The target was a transcription factor zinc-finger domain-containing protein from Chryseobacterium.

Target sequence: MNITCDQCKETFTASGEQISFISDSRKKGMRFIMLECLSCYKSFSLNPLTMTVPVPEKTTDEDLLRCPCDSCYGLISYVEDQKPFWGCGECGSVWFTQSDLFEAIEASIKKHPYRAKVYKKKGNNFMPVPLENEPENYEETVARE

Starting minibinder sequence: SEEELLELYEDVSEFQRRYVREGRLSQRERFILLRIIGKLKGGEEPSEEEMRELARIVARVLQ

In silico complex, binder last:
Amino acid sequence: MNITCDQCKETFTASGEQISFISDSRKKGMRFIMLECLSCYKSFSLNPLTMTVPVPEKTTDEDLLRCPCDSCYGLISYVEDQKPFWGCGECGSVWFTQSDLFEAIEASIKKHPYRAKVYKKKGNNFMPVPLENEPENYEETVARE
Amino acid sequence: SEEELLELYEDVSEFQRRYVREGRLSQRERFILLRIIGKLKGGEEPSEEEMRELARIVARVLQ
């Protein structure tokens, strides 16, 4: 999403946080909000009701990896704390590095080959398959393996 | 102590696995427990607020 700054007249790409703020402001019917220009770092105002706000890419880009643990079908969250980690709220498993998580995914796929259907492998890395593209019988099929 | 933290980690981890399986933990409670488990596995003590939240969850589930 591109926004033109009222101060410096430069066009900059809105951050995910700025897009969410604009979208929320449109839902509330606000006619004036303040943004920080990412080019000049000055505050400027705009009317969010006159803008076309794209569907936030965060929901698409934040598709979550399925937990690789035995008998677990939860989603892995990245928890930002003093010592950040990847973790599953269904089984409580924790990984402090992405490499450790990917090793667990690879091991889980070797044990249950059908689990490969919910991951996209890029070299030694794994990315999520969007939830709408997952097989509907995933849990049942993995449980039977 | 490290010994006490390890024991708590194991207890909370087992509690989460068991009661998620039984459908007795809300999504909010699961995230609270996960944050506590991650701190414990990383060798950090949970905050006093986190410990109070843990106690409330345990009391609710075991009633």
């Amino acid at each position: 999403m591109n926004i033109t700054c009222d101060q410096c007249k430069e066009t900059f790409t809105a951050s995910g946080e700025q897009i969410s703020f604009i979208s929320d402001s449109r839902k509330k019917g606000m006619r004036f909000i303040m943004l920080e220009c990412l080019s000049c770092y000055k505050s400027f105002s705009l009317n969010p009701l006159t803008m076309t706000v794209p569907v936030p890419e965060k929901t698409t880009d934040e598709d979550l990896l399925r937990c690789p643990c035995d008998s677990c079908y939860g989603l892995i969250s990245y928890v930002e704390d003093q010592k950040p980690f990847w973790g599953c709220g269904e089984c409580g498993s924790v990984w402090f590095t992405q490499s450790d998580l990917f090793e667990a995914i690879e091991a889980s796929i070797k044990k249950h080959p059908y689990r490969a259907k919910v991951y996209k492998k890029k070299g030694n890395n794994f990315m999520p398959v969007p939830l709408e593209n997952e097989p509907e019988n995933y849990e049942e099929t993995v449980a039977r393996e | 102590s490290e010994e006490e933290l390890l024991e708590l980690y194991e207890d909370v981890s087992e509690f989460q696995r068991r009661y998620v399986r039984e459908g007795r933990l809300s999504q909010r409670e699961r995230f609270i427990l996960l944050r506590i488990i991650g701190k414990l596995k990383g060798g950090e003590e949970p905050s006093e607020e986190e410990m109070r939240e843990l106690a409330r969850i345990v009391a609710r589930v075991l009633q």

All structures and binding effects described here were predicted by computation, and none is an experimental finding.

The first round tried V20A in the binder's first helix, where valine rested against the target's E90. In summary, the predicted change was neutral, and the starting design was retained. Alanine still reached E90, so the contact apparently did not need valine's extra methyl groups. The binder's R35 also met the target's D81.

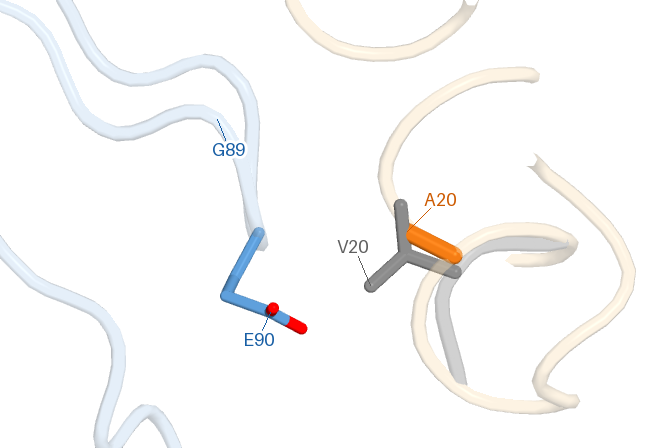
V20A near G89 and E90, with the old binder overlaid on the new pose, the old side chain gray, the new one orange and target residues blue. The close-ups each come from a single predicted structure, whose polar contacts are dashed; the text counts only contacts that most of the models share.

Round 2 made S13K in the same helix, replacing a serine with no lasting target contact. Per the model, S13K probably boosted affinity, and it was carried forward. Lysine lay against the target's G92, and the binder's F31 gained a contact with the target's V79. Glycine leaves the backbone exposed, and lysine's long carbon chain may have covered a surface that serine could not reach.

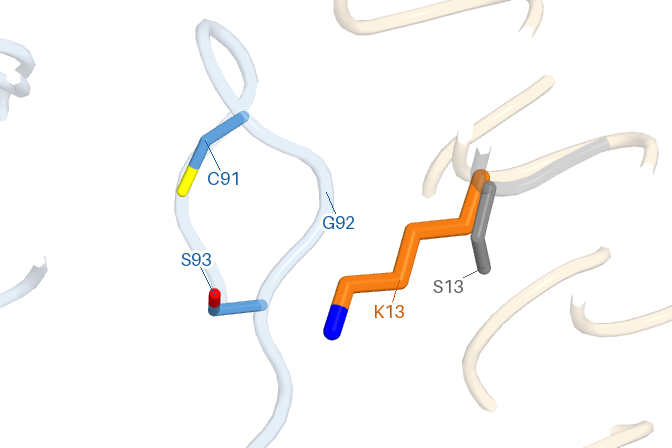
S13K beside the target's C91, G92 and S93.

Round 3 returned to V20A, now with K13 present and valine still touching the target's E90. With V20A introduced, predicted affinity rose, and the mutation was kept. Alanine held the same contact, so the contacts did not explain the gain. The same mutation can evidently fare differently once another position has changed.

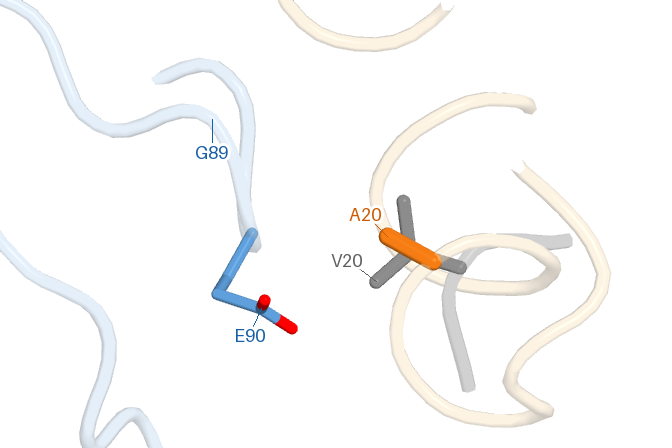
V20A beside the target's G89 and E90.

Round 4 tested E22Q, removing a negative charge from a first-helix position that made no regular contact with the target. The variant's affinity was estimated to be close to that of the best design so far, and E22 stayed. Glutamine did not engage the target either, which probably explained the indifference.

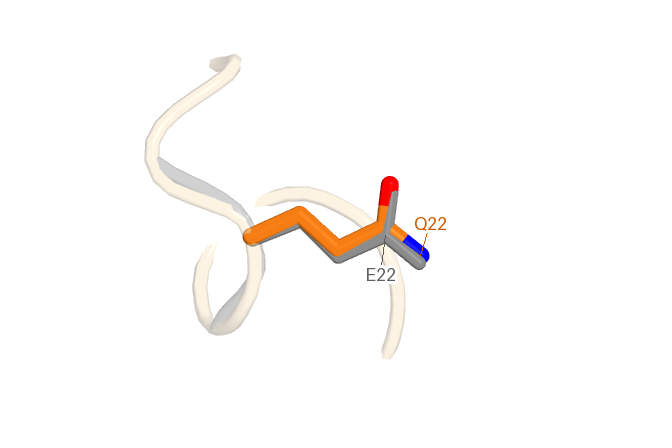
E22Q, with the old binder overlaid on the new pose and no target residue near enough to draw.

Round 5 paired L34M and K39R in the second helix. L34 lay across the target's F85, G87, C88 and G92, whereas K39 had no stable partner on the target. Under these mutations, predicted affinity went down sharply, and both were discarded. The model could no longer place the binder reliably. Exchanging a central, branched leucine for flexible methionine was the likelier cause, but neither mutation was tested alone.

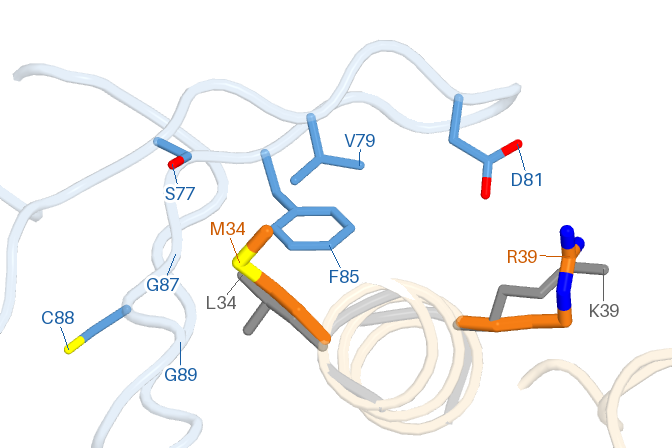
L34M and K39R, overlaid on the earlier pose near target residues including F85, G87 and C88.

Round 6 combined Q27E and G38A, also in the second helix. Q27 made no sustained target contact, and G38 only grazed the target's F85, V94 and F96. The prediction for the pair was a large improvement, and both were carried forward. A38 nestled against F85 and V94, while E27 remained unengaged. The binder's R30 and L34 reached the target's G89, and Q16 touched G92 as K13 withdrew from it. Alanine plausibly filled a small hydrophobic gap and steadied the helix, although its share could not be separated from that of E27.

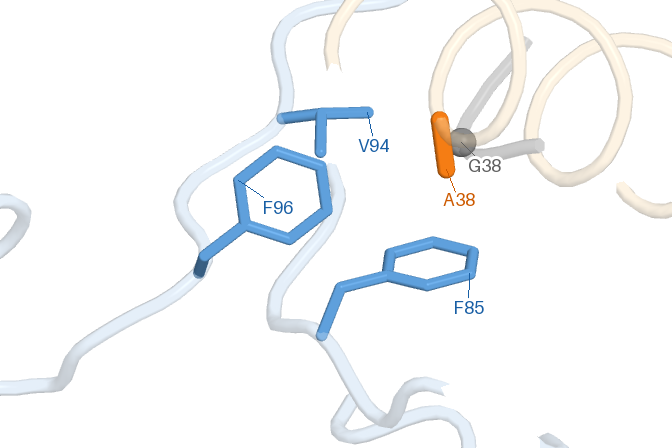
G38A facing the target's F85, V94 and F96.

Round 7 made A20T, where alanine sat against the target's E90. Per the model, A20T probably lowered affinity, so alanine stayed. Threonine still touched E90, but the binder's R30 lost its salt bridge to that residue, and both R30 and L34 lost contact with G89. Threonine branches close to the backbone, as valine does, and that bulk may have hindered a close approach to this target loop.

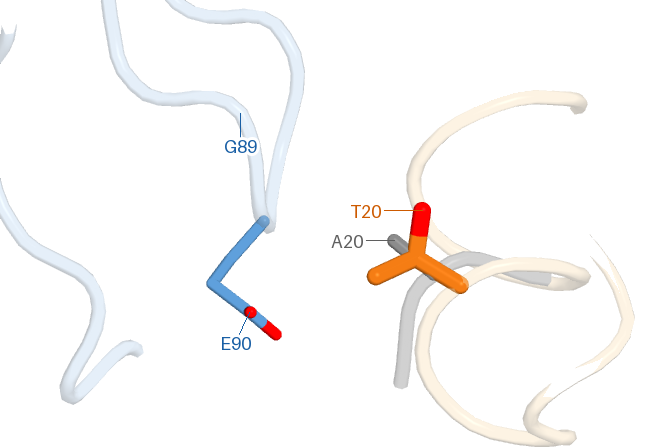
A20T beside the target's G89 and E90.

Round 8 tried E10Q, at a first-helix glutamate with no persistent target contact. With E10Q introduced, predicted affinity held steady, and the mutation was not adopted. Glutamine likewise found no partner, though the binder's K13 returned to the target's G92. The charge at position 10 seemed to matter little.

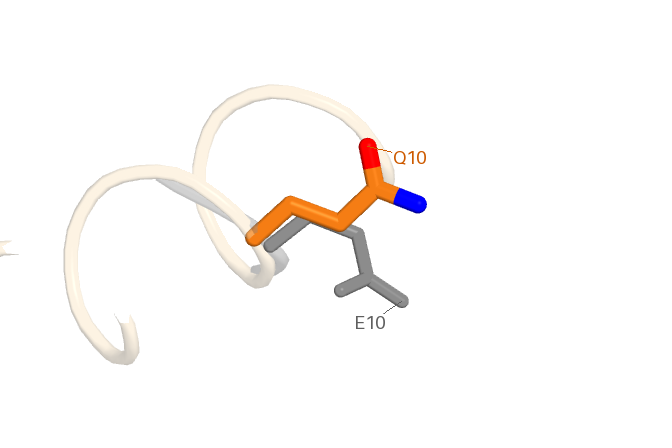
E10Q, with no target residue close enough to be shown.

Round 9 brought I37P and A38W into the second helix. I37 leaned on the target's G92 and V94, and A38 on F85 and V94. The variant's affinity was estimated to be far lower than that of the best design so far, and it was dropped. No dependable bound arrangement emerged. Either mutation could have been responsible, since proline interrupts a helix's hydrogen bonding and tryptophan needs much more room than alanine.

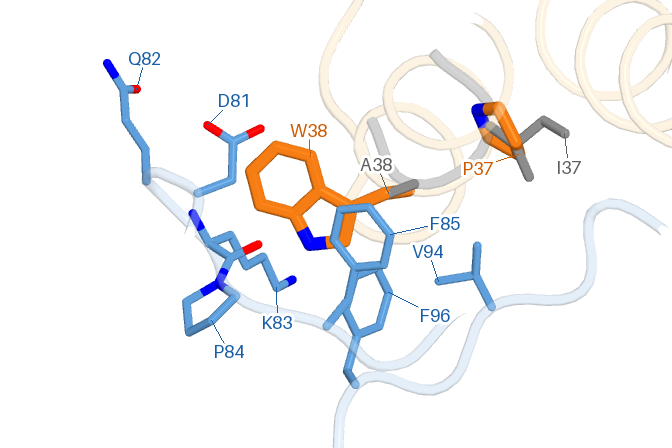
I37P and A38W, overlaid on the earlier pose near target residues including F85, V94 and F96.

Round 10 tested R35H, replacing a second-helix arginine that formed a salt bridge with the target's D81. Under R35H, modelled affinity stayed about level, and arginine was retained. Histidine hydrogen-bonded to D81 and also lay against V79 and F85. Elsewhere, the binder's E22 formed a backbone hydrogen bond with the target's S43, the binder's R24 formed a salt bridge with the target's E36, and L34 left G89. These gains and losses may have roughly cancelled.

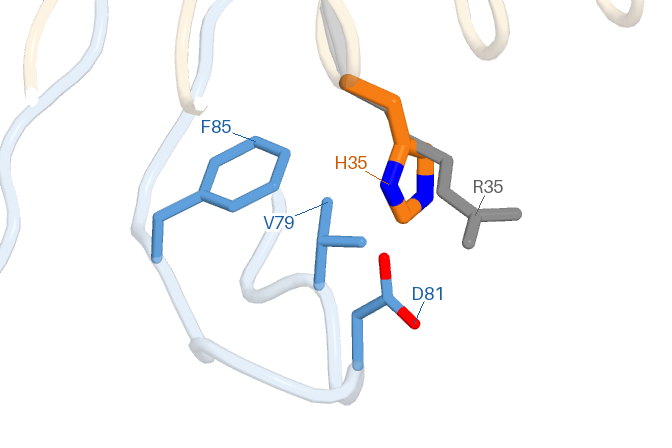
R35H near the target's V79, D81 and F85, with the old binder overlaid on the new pose.

Round 11 joined R17F in the first helix with R30M in the second. R17 touched the target's C91, while R30 touched G89 and formed the salt bridge with E90. The predicted result was a neutral change, and neither mutation was kept. F17 covered S71 as well as C91, and M30 held G89 without the salt bridge. The binder's K13 and Q16 added contacts with G92 and G89, respectively. Extra packing may have compensated for the lost charge pair.

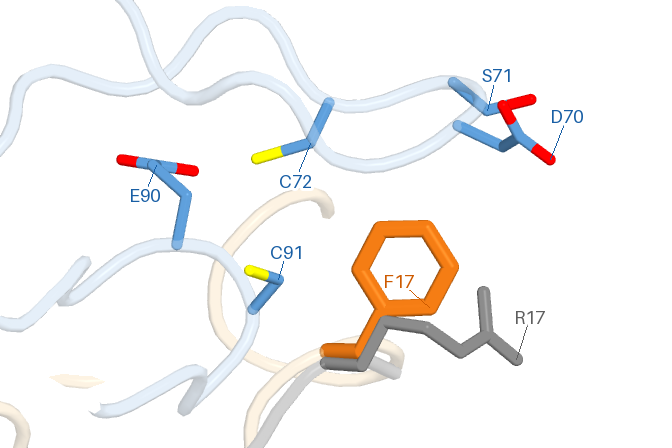
R17F near target residues including S71, E90 and C91.

Round 12 combined A20V and L34E. A20 touched the target's E90, and L34 spanned F85, G87, C88, G89 and G92. Per the model, the pair probably lowered affinity greatly, and it was set aside. The binder's position became uncertain. Valine had been tolerated at position 20 in earlier designs, so suspicion fell mainly on E34, which would bury a charge against an aromatic ring and exposed backbone.

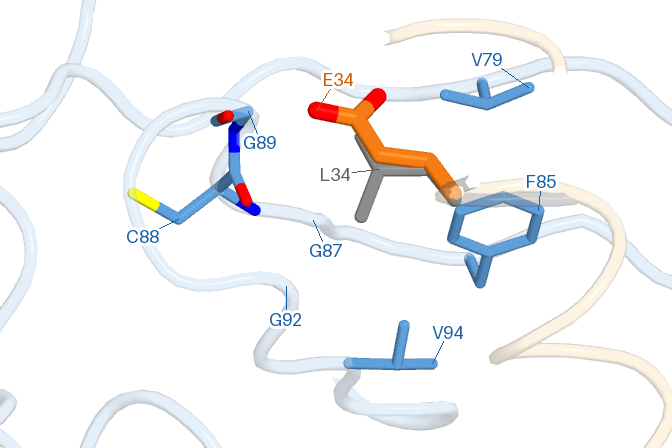
L34E, overlaid on the earlier pose near target residues including F85, G87, C88 and G92.

Round 13 made R30N alone, changing the arginine that contacted the target's G89 and paired with E90. With R30N introduced, computed affinity fell, and R30 stayed. Asparagine kept the G89 contact but lost the salt bridge, while K13 and Q16 made the same extra contacts as in round 11. A short, neutral side chain apparently could not replace arginine. The earlier methionine variant may have been cushioned by methionine's greater length or by the accompanying F17.

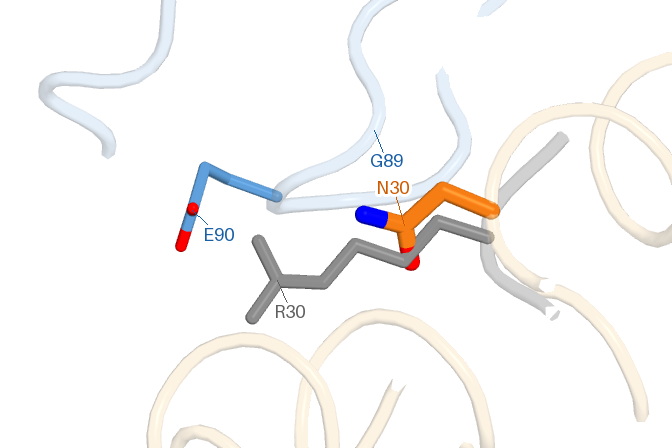
R30N beside the target's G89 and E90.

Round 14 tried I37D, where isoleucine covered the target's G92 and V94. The variant's affinity was estimated to be far below that of the best design so far, and it was rejected. The model found no convincing placement for the binder. Aspartate would remove hydrophobic packing and put a charge beside valine, which offers nothing to repay the cost of shedding water.

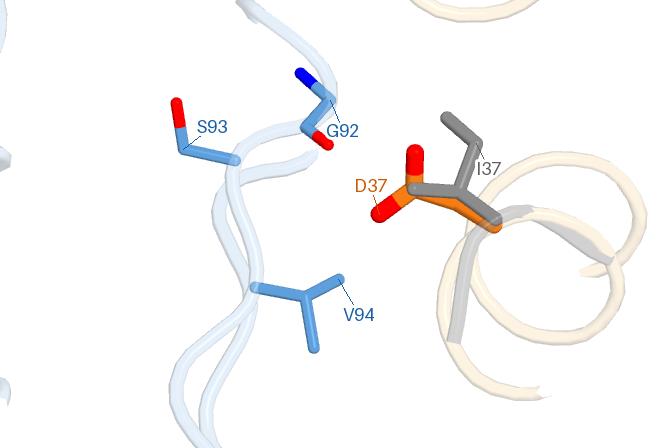
I37D, overlaid on the earlier pose near the target's G92, S93 and V94.

Round 15 paired R30T and K41M in the second helix. R30 engaged the target's G89 and E90, while K41 hydrogen-bonded to the backbone of V94 and lay along V94 and F96. Under these mutations, predicted affinity went down steeply, and neither was retained. No reliable complex was obtained. Threonine cannot form the salt bridge and methionine cannot donate lysine's hydrogen bond, so the binder may have lost anchors at both ends of this helix's contact face.

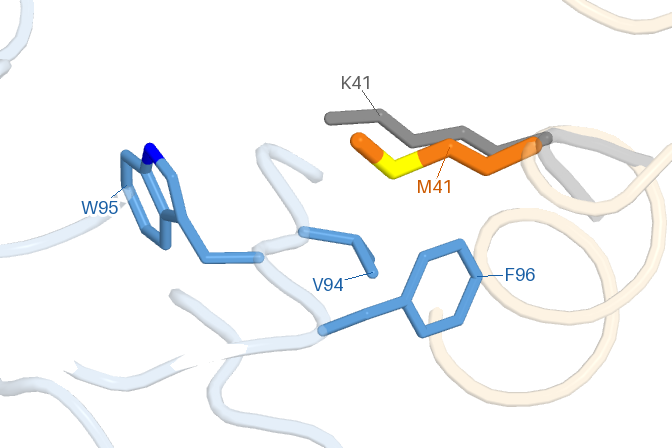
K41M, overlaid on the earlier pose near the target's V94, W95 and F96.

Round 16 tested A38R, at the alanine tucked against the target's F85 and V94. The prediction for A38R was a large setback, and alanine stayed. The binder could not be positioned with any certainty. Arginine was probably too large and too polar for this hydrophobic gap, in keeping with the result for the variant that carried tryptophan here.

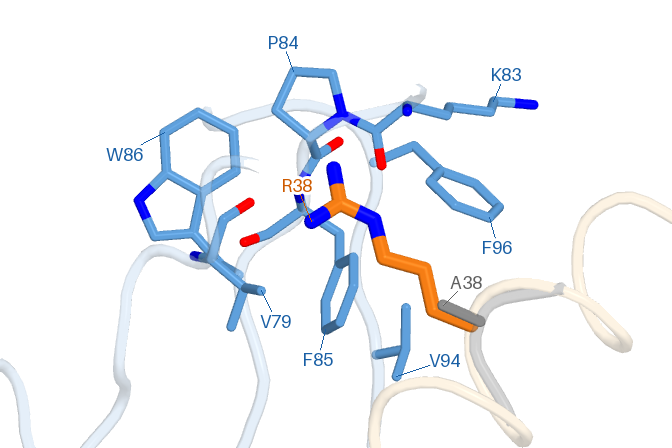
A38R, overlaid on the earlier pose near target residues including F85, V94 and F96.

Round 17 made I37R, again replacing the isoleucine against the target's G92 and V94. Per the model, I37R probably cut affinity sharply, and it was discarded. The bound arrangement was again unreliable. Since both charges had now fared badly here, the site appeared to need a hydrophobic side chain.

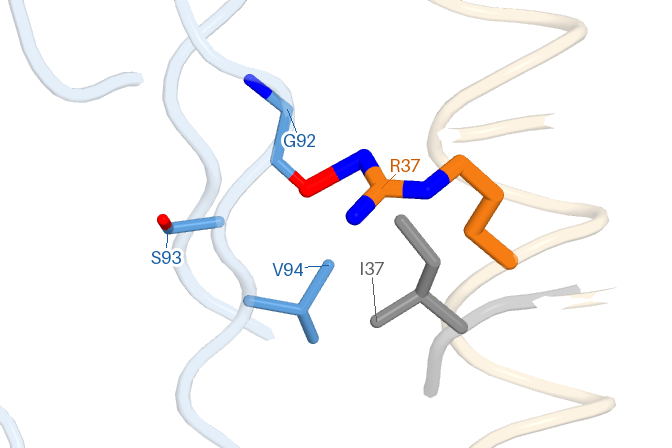
I37R beside the target's G92, S93 and V94.

Round 18 combined K13I and I37V. K13 by then only brushed the target's C91 and G92, while I37 rested on G92 and V94. With the pair introduced, predicted affinity fell substantially, and both were dropped. I13 remained as marginal as lysine, and V37 kept V94 but lost G92. The binder's R24 formed a salt bridge with the target's E36, while the binder's E27 came against the like-charged D24 of the target. Valine's shorter reach, that repulsion or the loss of lysine could each have contributed.

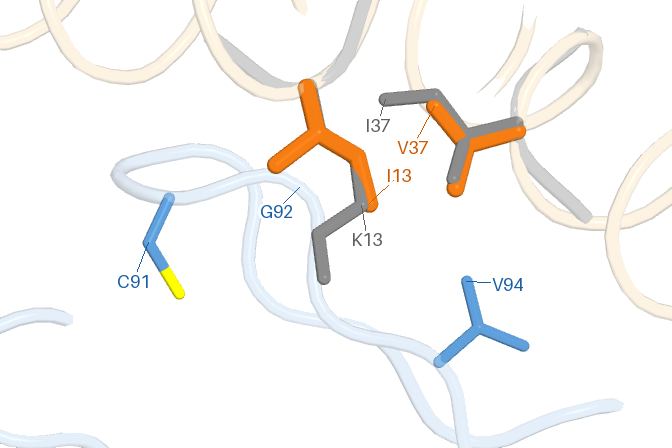
K13I and I37V near the target's C91, G92 and V94, with the old binder overlaid on the new pose.

Round 19 tried Q16Y in the first helix, where glutamine hydrogen-bonded to the backbone of the target's G89 and touched G92. The variant's affinity was estimated to be much lower than that of the best design so far, and Q16 stayed. Tyrosine kept the hydrogen bond and spread over G89 through G92. The binder's R30 exchanged packing against G89 for a hydrogen bond to its backbone, and R35 pressed against D81, but A20 lost E90 and L34 lost G87. The ring may have enlarged its own footprint at the expense of its neighbors' fit.

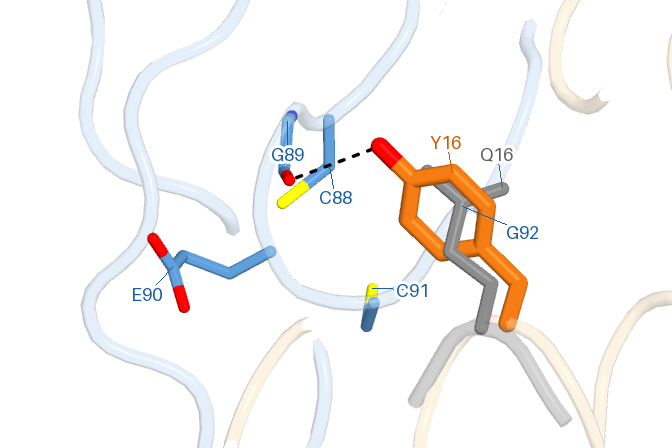
Q16Y beside the target's C88, G89, E90, C91 and G92.

The best design overall came from round 6 and carried S13K, V20A, Q27E and G38A. It was predicted to bind far better than the starting design, with a confidently modelled interface.

Final sequence: SEEELLELYEDVKEFQRRYAREGRLSERERFILLRIIAKLKGGEEPSEEEMRELARIVARVLQ

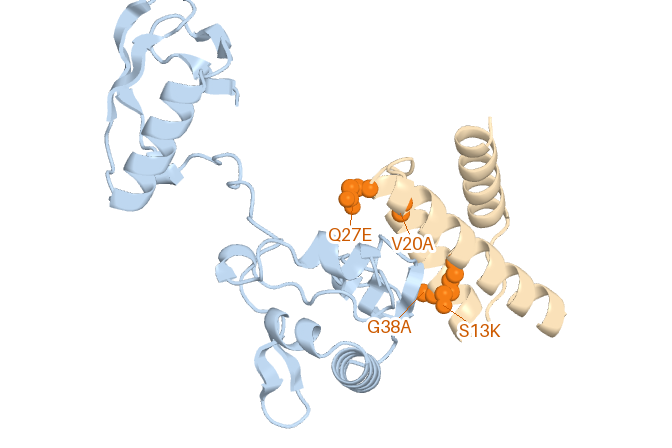
The whole final complex, with the target pale blue, the binder pale orange and side chains that differ from the start shown as orange spheres.

Taken together, the predictions favored a binder whose second helix laid closely fitting hydrophobic side chains over the target's F85, V94 and the glycine-rich stretch from G87 to G92. That meant leucine at binder position 34, isoleucine at 37 and a small alanine at 38, with F31 alongside on the target's V79. Polar anchors surrounded this core: Q16 bonded to the backbone of G89, K41 to that of V94, and R30 paired with E90. Position 35 accepted arginine or histidine opposite D81. In the first helix, the predictions favored lysine over serine at 13 and, with that lysine present, alanine at 20, while R17 touched the target's C91 and R21 bonded to the backbone of A143.

The predictions argued against charge at 37, a large charged residue at 38, an aromatic ring at 16, threonine at 20 and a short neutral residue at 30. Paired mutations also cautioned, less conclusively, against replacing L34 or K41 and against proline or valine at 37. Removing the charge at 10 or 22 made little difference, and added contacts offered no assurance of a predicted gain when the existing fit was disturbed.